Client: This site sets the greasy side chains of leucine, isoleucine and tyrosine among charged glutamates and an arginine. How does a nanobody cover the former while accommodating the latter? The target is a CopG family transcriptional regulator from Gammaproteobacteria, or possibly one domain of it.

Target: MPNKTKVSFAVPTNLKNELQEHVIKDGYGLRGKSKWISEAVESLFEYNEFLELISYSDEMYGFDQIETAVLDYSLKHKLDKAVVEIRKEFPTLEGVKSRIMRTAVLQRILRS

Starting nanobody: EVQLVESGGGLVQAGGSLRLSCVASGINPRLNAMAWYRQPPGNERDWVATILGKLLEYADSVKGRFTVSRDNAKNTLYLQMNSLEPEDTATYYCWDLLRSIWGQGTLVTVSS

Predicted structure:
């Protein structure tokens, strides 16, 4: 059985470019993007107020690019549970998975 | 299109305070994914503080002394710096991640 699964999310071009630059700057290898993103997502889940952070309107514009990350099963499971939990609290919020993934990337970049 | 201009730097004695401003101009200047960095003389640029939506994060070296705030009506990001020490001497920059722009910097010199 596969231990990993692919997750795709929409991003602005500028965020995609910053992600690429930080993966390189942080010394990750050819397949290091998924590890870099996975670490960012785990870090976001450790933030006590992340549900509140995700629930606000995403003020980004120009979601003209797609990013992908390969997540291990345990992290994918946490992500799926977070999506369900957020949709219960905010049933009209759209794009919850993409919001989580983008916010994780933003948080890690902005602290670098 | 969008420009960031820092101001408020200057010479201050140790123990003193300064408030830096980062004024954004241009079409739809939103300040939701922003950071302050500083570059001490002869050194690399260091992260100081981040604002991401309502998330505020600070480097350990400034936590408790520096505060970030935002005034969206004035399109201005602030860095309030209290209890300044000579090691805080640096050029301070604001950064808008989503627009991929830096300000030109404002010099802070803290003397004994």
């Amino acid at each position: 059985m596969p231990n990993k699964t692919k997750v795709s999310f929409a991003v602005p071009t500028n965020l995609k470019n910053e992600l690429q630059e930080h993966v390189i700057k942080d010394g990750y290898g050819l397949r290091g993007k998924s590890k870099w993103i996975s670490e960012a997502v785990e870090s976001l889940f450790e933030y006590n107020e992340f549900l509140e952070l995700i629930s606000y309107s995403d003020e980004m514009y120009g979601f003209d690019q797609i990013e992908t990350a390969v997540l291990d099963y345990s992290l994918k499971h946490k992500l799926d549970k977070a999506v369900v939990e957020i949709r219960k609290e905010f049933p009209t919020l759209e794009g919850v998975k993409s919001r989580i993934m983008r916010t994780a990337v933003l948080q890690r970049i902005l602290r670098s | 299109e969008v420009q960031l201009v820092e101001s408020g730097g200057g010479l201050v004695q140790a123990g003193g305070s300064l408030r830096l401003s980062c004024v954004a101009s241009g079409i739809n200047p939103r300040l939701n994914a922003m950071a302050w960095y500083r570059q001490p003389p002869g050194n690399e640029r260091d992260w100081v503080a981040t604002i991401l939506g309502k998330l505020l994060e600070y480097a350990d070296s400034v936590k408790g002394r520096f505060t970030v705030s935002r005034d969206n009506a004035k399109n201005t990001l602030y860095l309030q710096m209290n209890s300044l020490e000579p090691e805080d001497t640096a050029t301070y920059y604001c950064w808008d991640l989503l627009r991929s722009i830096w300000g030109q910097g404002t010099l802070v010199t803290v003397s004994s």

Consultant: Every structure and outcome here is computed, and none is measured in an assay. Nanobody residues are numbered sequentially along the chain. In the starting model, CDR2 and CDR3 meet around the target's helical Leu106 and Leu110, while CDR1 reaches its Glu59. Each candidate edits the best design so far and is compared with it.

Client: What does p.Leu52Ile do in CDR2?

Consultant: The binder's Leu52 rests against target Leu106, Gln107 and Leu110. The candidate scores far below the starting design and has no reliable pose. Isoleucine is just as greasy but branches closer to the backbone, so shape probably matters here.

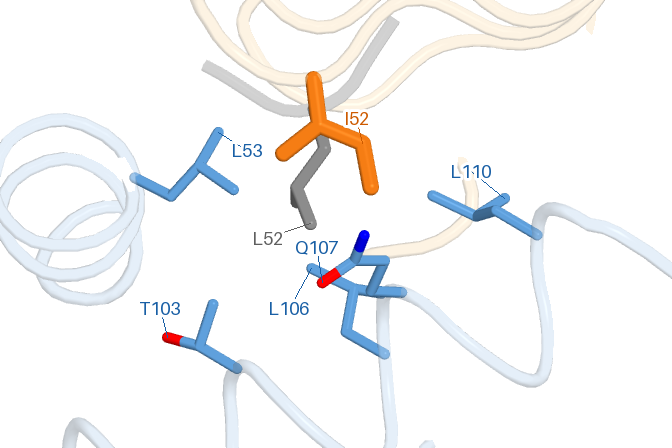
The p.Leu52Ile edit near target Leu106, Gln107 and Leu110, with the old side chain in gray, the new one in orange and target residues in blue. Each close-up shows one of several predicted models, with close polar atoms joined by dashes; a bond that most other predictions lack is treated as absent in the text.

Client: And p.Leu52Gly/p.Arg99Lys?

Consultant: This changes the same leucine along with CDR3's Arg99, which only grazes target Asn14. The pair is predicted to weaken binding greatly, and the model cannot place the nanobody with confidence. Glycine removes a whole hydrophobic side chain, a plausible cause, though the lysine may contribute.

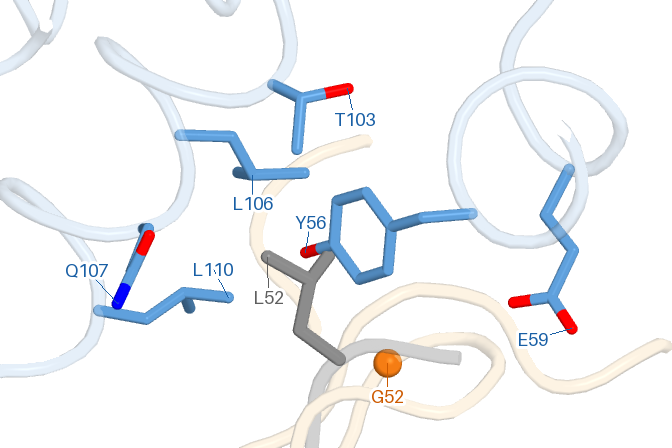
The p.Leu52Gly edit near target Leu106, Gln107 and Leu110.

Client: How about p.Leu52Pro/p.Leu97His?

Consultant: Leu52 is now joined by CDR3's Leu97, which lies against target Glu18, Leu106, Ile109 and Leu110. The candidate underperforms badly in silico, with no dependable pose. Proline may distort CDR2, and histidine brings polarity to a largely oily surface. Either could be responsible.

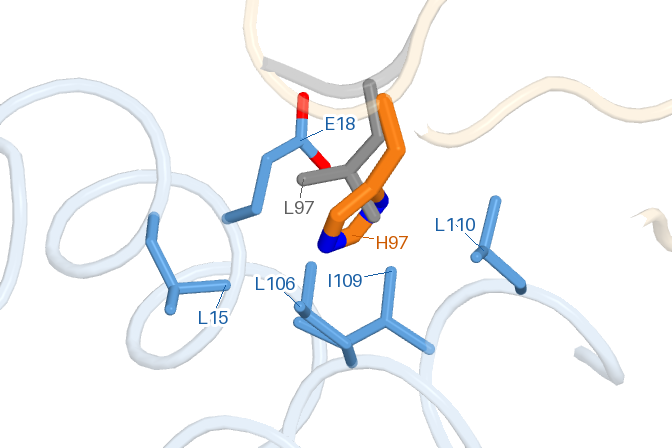
The p.Leu97His edit, laid onto the earlier design's pose, near target Glu18, Leu106, Ile109 and Leu110.

Client: What about p.Leu52Lys/p.Lys54Leu?

Consultant: That swaps two CDR2 residues, the leucine on target Leu106 and Leu110 and a lysine leaning on target Tyr56. A much weaker binder is expected, and its placement is uncertain. Composition is unchanged, but a charge now occupies a position that faced leucines, where shedding water would probably be costly.

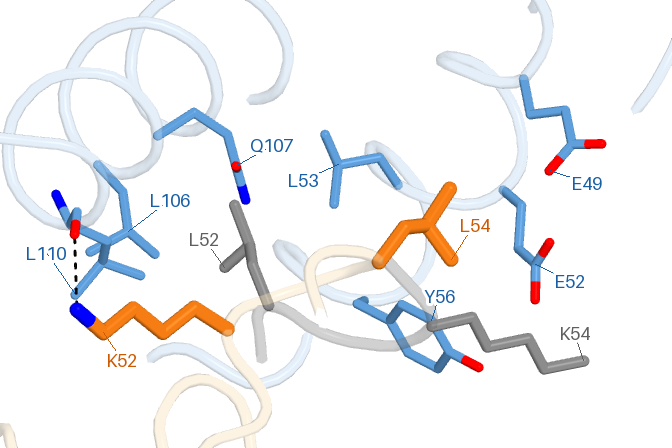
The p.Leu52Lys/p.Lys54Leu edits near target Glu52, Tyr56, Leu106 and Leu110.

Client: How does p.Leu97Ile fare?

Consultant: It reshapes the CDR3 side chain covering target Leu106, Ile109 and Leu110. The result is inferior by the score, and no trustworthy pose emerges. Since size and hydrophobicity are preserved, this position also seems sensitive to branching.

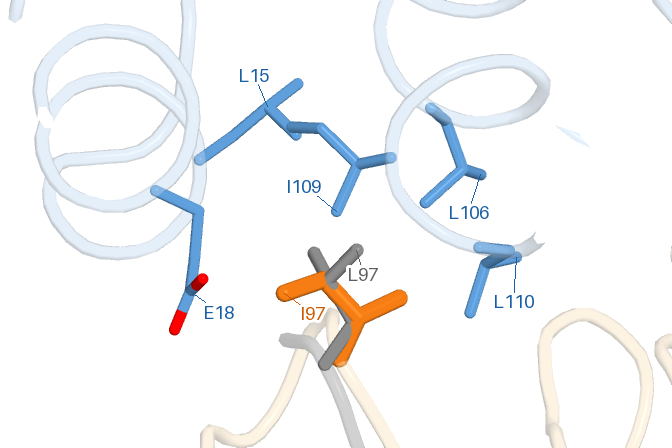
The p.Leu97Ile edit near target Leu106, Ile109 and Leu110.

Client: And p.Leu52Met?

Consultant: A flexible, unbranched chain replaces the leucine on target Leu106, Gln107 and Leu110. It scores below the starting design, though less severely than isoleucine does here. The pose is unresolved, so I can only suggest that methionine fills the space less snugly.

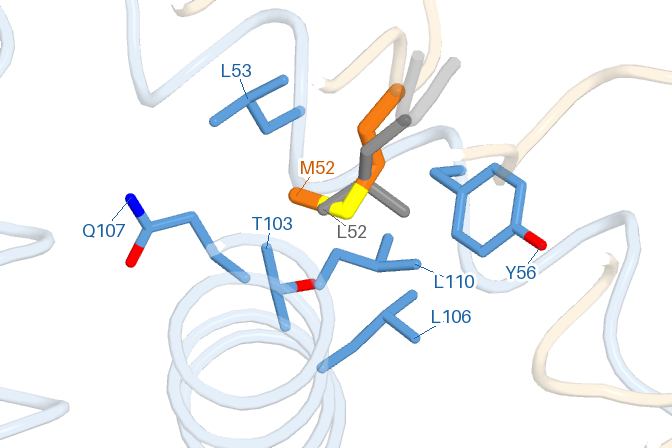
The p.Leu52Met edit near target Leu106, Gln107 and Leu110.

Client: What happens with p.Asn32Lys in CDR1?

Consultant: The binder's Asn32 touches target Glu59 and forms a hydrogen bond with it. The edit is predicted to weaken binding and leaves the pose in doubt. Lysine complements the charge, but a short amide may suit the geometry better.

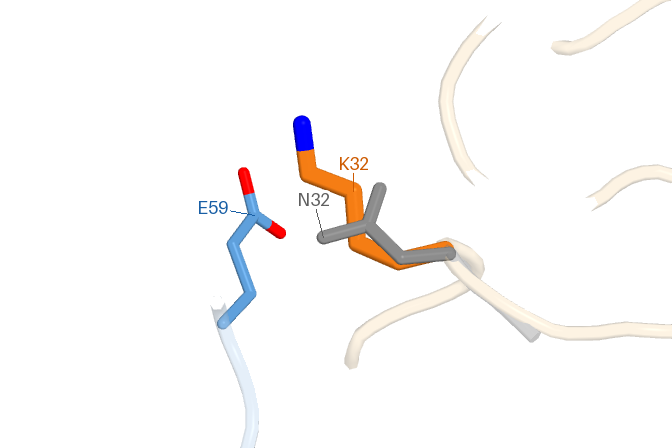
The p.Asn32Lys edit, laid onto the earlier design's pose, near target Glu59.

Client: What about p.Thr50Ser?

Consultant: Thr50, in CDR2, sits against target Leu110 and hydrogen-bonds to its backbone. This candidate far outperforms the start in silico and becomes the best design so far. Serine keeps the contact without the hydrogen bond. Meanwhile the binder's framework Tyr37 bonds to that backbone, and its Leu98 reaches target Leu106. Removing a methyl group may let the surfaces settle closer.

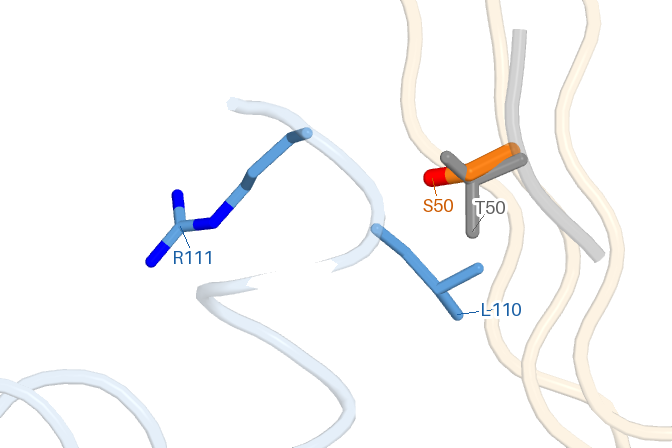
The p.Thr50Ser edit near target Leu110 and Arg111.

Client: With Ser50 in place, what does p.Glu57Arg/p.Leu97Asn do?

Consultant: Glu57, in CDR2, forms a salt bridge with target Arg111, and Leu97 covers target Leu106, Ile109 and Leu110. The candidate is far inferior by the score and lacks a credible pose. Arginine facing arginine could repel, and asparagine is poorly suited to an oily patch, but their effects cannot be separated.

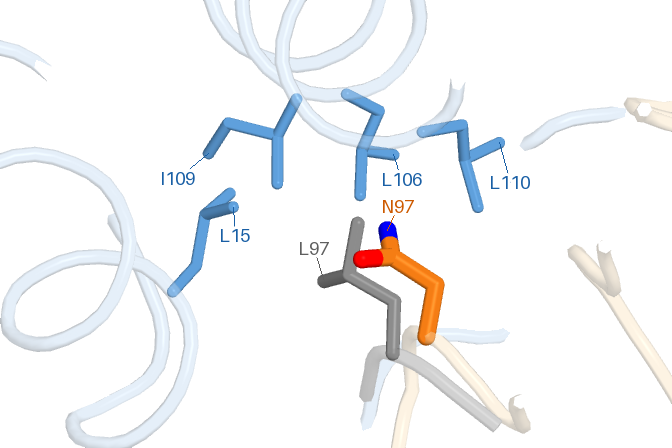
The p.Leu97Asn edit, laid onto the earlier design's pose, near target Leu106, Ile109 and Leu110.

Client: And p.Asn32Lys/p.Arg99Leu?

Consultant: Asn32 still hydrogen-bonds to target Glu59, while Arg99 skims target Asn14 and Tyr61. The pair scores below the best design so far. Lys32 does form a salt bridge with Glu59, and Leu99 brushes Asn14. However, the binder's Tyr37 loses its hydrogen bonds to the backbone of target Leu110 and Ser112, and its Leu98 leaves target Leu106. The new ion pair may come at the expense of fit elsewhere.

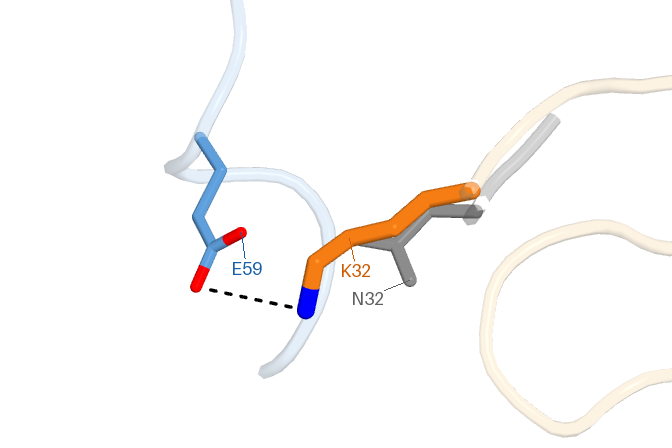
The p.Asn32Lys edit near target Glu59.

Client: What does p.Glu57Trp do?

Consultant: It replaces the glutamate paired with target Arg111. This is predicted to strengthen binding, so Trp57 is carried forward with Ser50. The ring lies against target Tyr47, Leu110 and Arg111, and its broad face probably buries enough surface to outweigh the salt bridge. The binder's Tyr37 loses its hydrogen bonds, but its Ser50 bonds to the backbone of target Leu110, and its Leu97 backbone bonds to target Asn14.

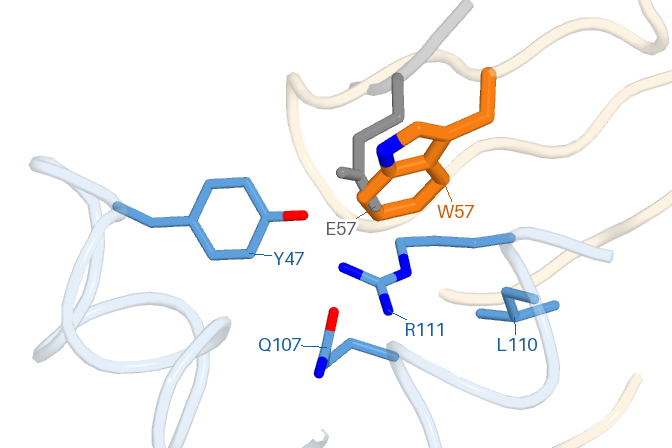
The p.Glu57Trp edit near target Tyr47, Leu110 and Arg111.

Client: How about p.Lys54Arg?

Consultant: In the current model, the binder's Lys54 only just reaches target Glu52. The candidate scores about level with the best design so far and is not kept. Arginine makes a salt bridge with Glu52, but at the edge of an interface, competition from water may leave such a pair worth little.

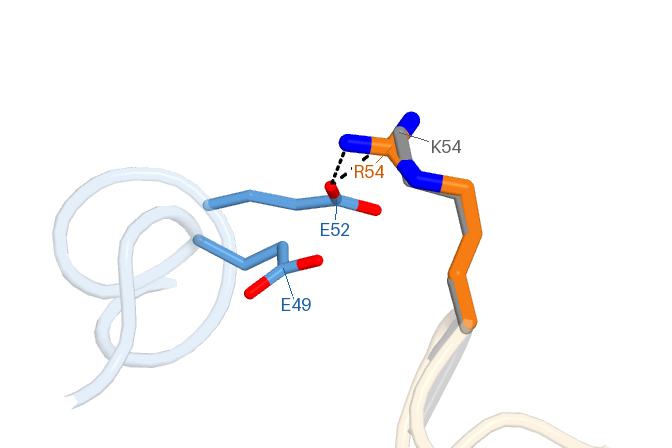
The p.Lys54Arg edit near target Glu49 and Glu52.

Client: And p.Arg30Asn in CDR1?

Consultant: The binder's Arg30 leans on target Glu59. Predicted binding is essentially unchanged, so the arginine stays. Asparagine makes only glancing contact with Glu59, which suggests that the longer, charged side chain contributes little.

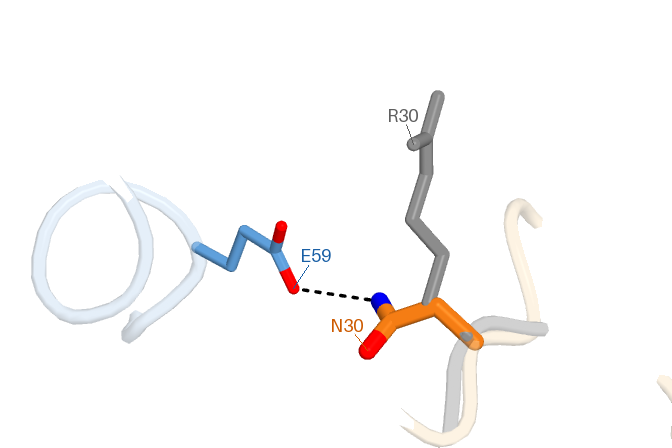
The p.Arg30Asn edit near target Glu59.

Client: What about p.Leu52Thr?

Consultant: Leu52 by now touches target Leu53 and Tyr56 as well as Leu106, Gln107 and Leu110. The candidate is expected to be a far weaker binder. Threonine retains only Leu110, and in CDR1 the binder's Asn32 loses its hydrogen bond to target Glu59. A short, polar side chain probably leaves this hollow underfilled and unsettles the neighboring loop.

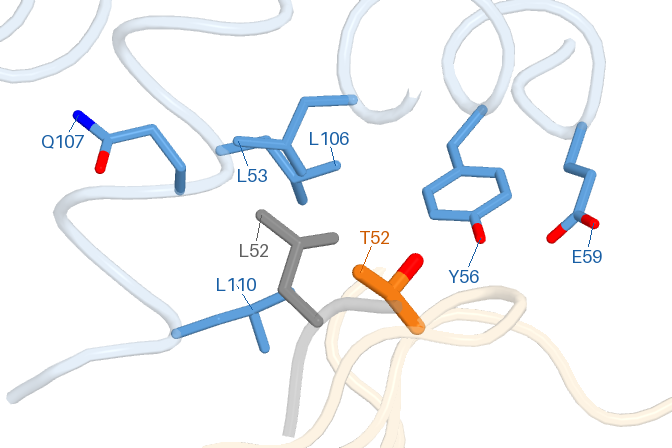
The p.Leu52Thr edit near target Leu53, Tyr56, Leu106 and Leu110.

Client: How does p.Ser50Arg fare?

Consultant: Ser50 touches target Leu110 and hydrogen-bonds to its backbone. The edit underperforms by a wide margin in silico. Arginine bonds to the backbone of both Ile109 and Leu110, yet the binder's tryptophans suffer: Trp47 loses target Arg111, Trp57 loses target Tyr47, and Trp95 loses target Ile109. Its bulk may wedge the surfaces apart.

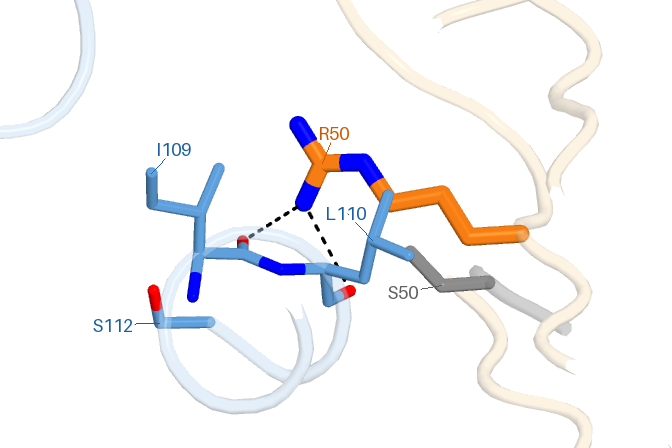
The p.Ser50Arg edit near target Ile109, Leu110 and Ser112.

Client: And p.Ser50Gly/p.Leu52Phe?

Consultant: This changes both the serine on target Leu110 and the leucine in the hollow beside it. The pair is superior by the score, and both edits join Trp57 in the best design so far. Phe52 keeps the leucine's contacts and adds target Thr103. Gly50 gives up the hydrogen bond and hardly meets Leu110, which the binder's Trp47 now rests against, although the binder's Leu55 loses target Leu53. Glycine may make room while the ring fills the hollow, but neither edit can take the credit alone.

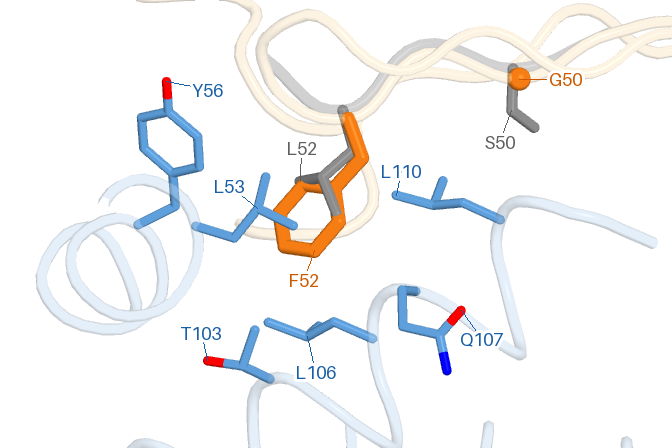
The p.Ser50Gly/p.Leu52Phe edits near target Leu53, Tyr56, Thr103, Leu106 and Leu110.

Client: What happens with p.Gly53Phe/p.Leu97Ser?

Consultant: Gly53, in CDR2, lies just within reach of target Leu53 and Tyr56. Leu97 covers target Leu106, Ile109 and Leu110, with its backbone bonded to target Asn14. The candidate scores below the best design so far. Phe53 settles against Leu53 and Tyr56, but Ser97 keeps only Leu110, and the binder's Trp57 loses target Tyr47. The lost hydrophobic cover may outweigh the added ring, whose own effect is unknown.

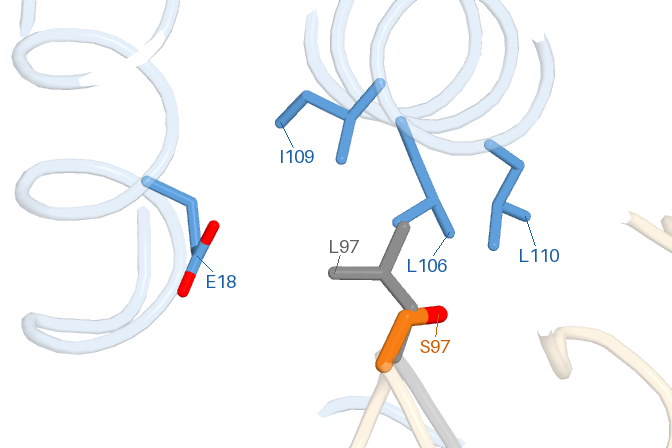
The p.Leu97Ser edit near target Leu106, Ile109 and Leu110.

Client: How about p.Phe52His?

Consultant: Phe52 spans target Leu53, Tyr56, Thr103, Leu106, Gln107 and Leu110. The edit is predicted to weaken binding sharply. Histidine loses Thr103 and Gln107 while keeping the rest. Its smaller ring probably fills less space and buries polar nitrogens among leucines, so aromaticity alone seems insufficient.

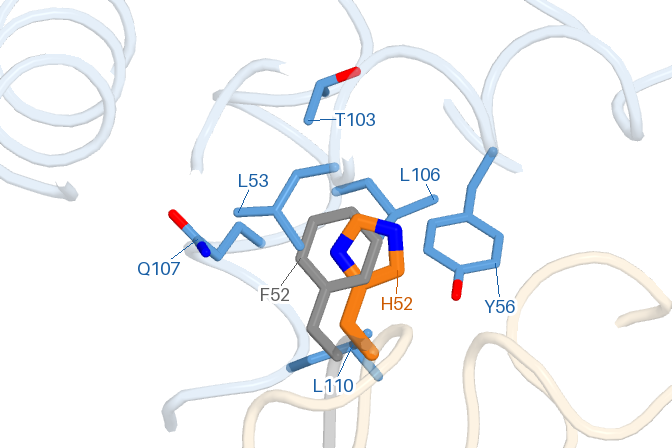
The p.Phe52His edit near target Leu53, Tyr56, Thr103, Leu106 and Gln107.

Client: And p.Leu97Tyr?

Consultant: This again changes the leucine on target Leu106, Ile109 and Leu110. The candidate is much inferior by the score. Tyrosine keeps those contacts and the backbone bond to target Asn14, and adds target Glu18. But the binder's Trp95 loses Glu18 and Ile109, and its Leu98 loses Leu106. The larger ring appears to crowd out its CDR3 neighbors.

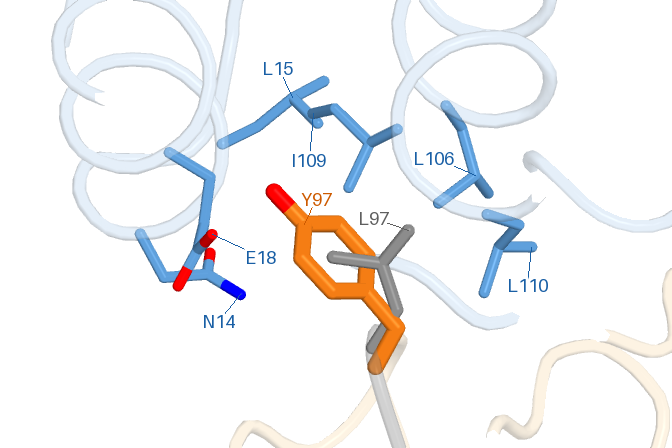
The p.Leu97Tyr edit near target Asn14, Glu18, Leu106 and Ile109.

Client: Which design comes out best overall?

Consultant: The one carrying p.Thr50Gly/p.Leu52Phe/p.Glu57Trp, with position 50 reached by way of serine. It scores far above the start and has a confidently predicted interface, though whether it really binds is unknown.

Final nanobody: EVQLVESGGGLVQAGGSLRLSCVASGINPRLNAMAWYRQPPGNERDWVAGIFGKLLWYADSVKGRFTVSRDNAKNTLYLQMNSLEPEDTATYYCWDLLRSIWGQGTLVTVSS

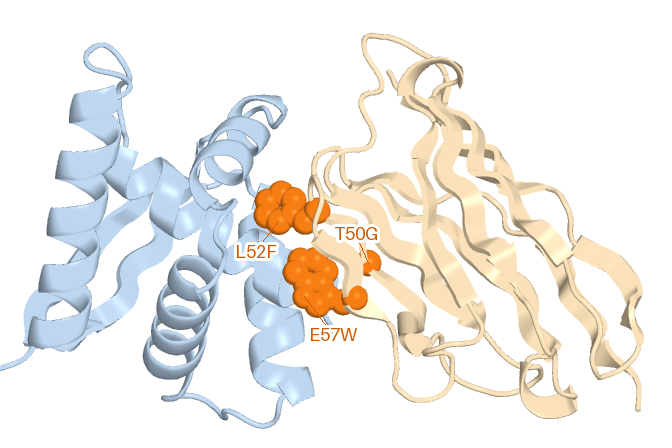
The whole final complex, with the target in pale blue, the binder in pale orange and side chains that differ from the start as orange spheres.

Client: So what does this target want from a binder?

Consultant: The predictions favor closely fitted hydrophobic cover around target Leu106, Ile109 and Leu110. At binder position 52, that means leucine or, alongside Gly50, phenylalanine. Position 97 favors leucine over everything tried, and position 50 favors a small residue. At position 57, tryptophan across target Tyr47, Leu110 and Arg111 is preferred to the original glutamate.

The binder's Trp47, Trp95 and Leu98 support this core in the models, though no edit tests them. At the rim, its Asn32 suits target Glu59 better than lysine does, while positions 30 and 54 tolerate the polar replacements tried.

The predictions argue against polar side chains or isoleucine at binder positions 52 and 97, and against bulk such as arginine at 50 or tyrosine at 97. They also discourage adding a salt bridge or hydrogen bond at the cost of the surrounding packing.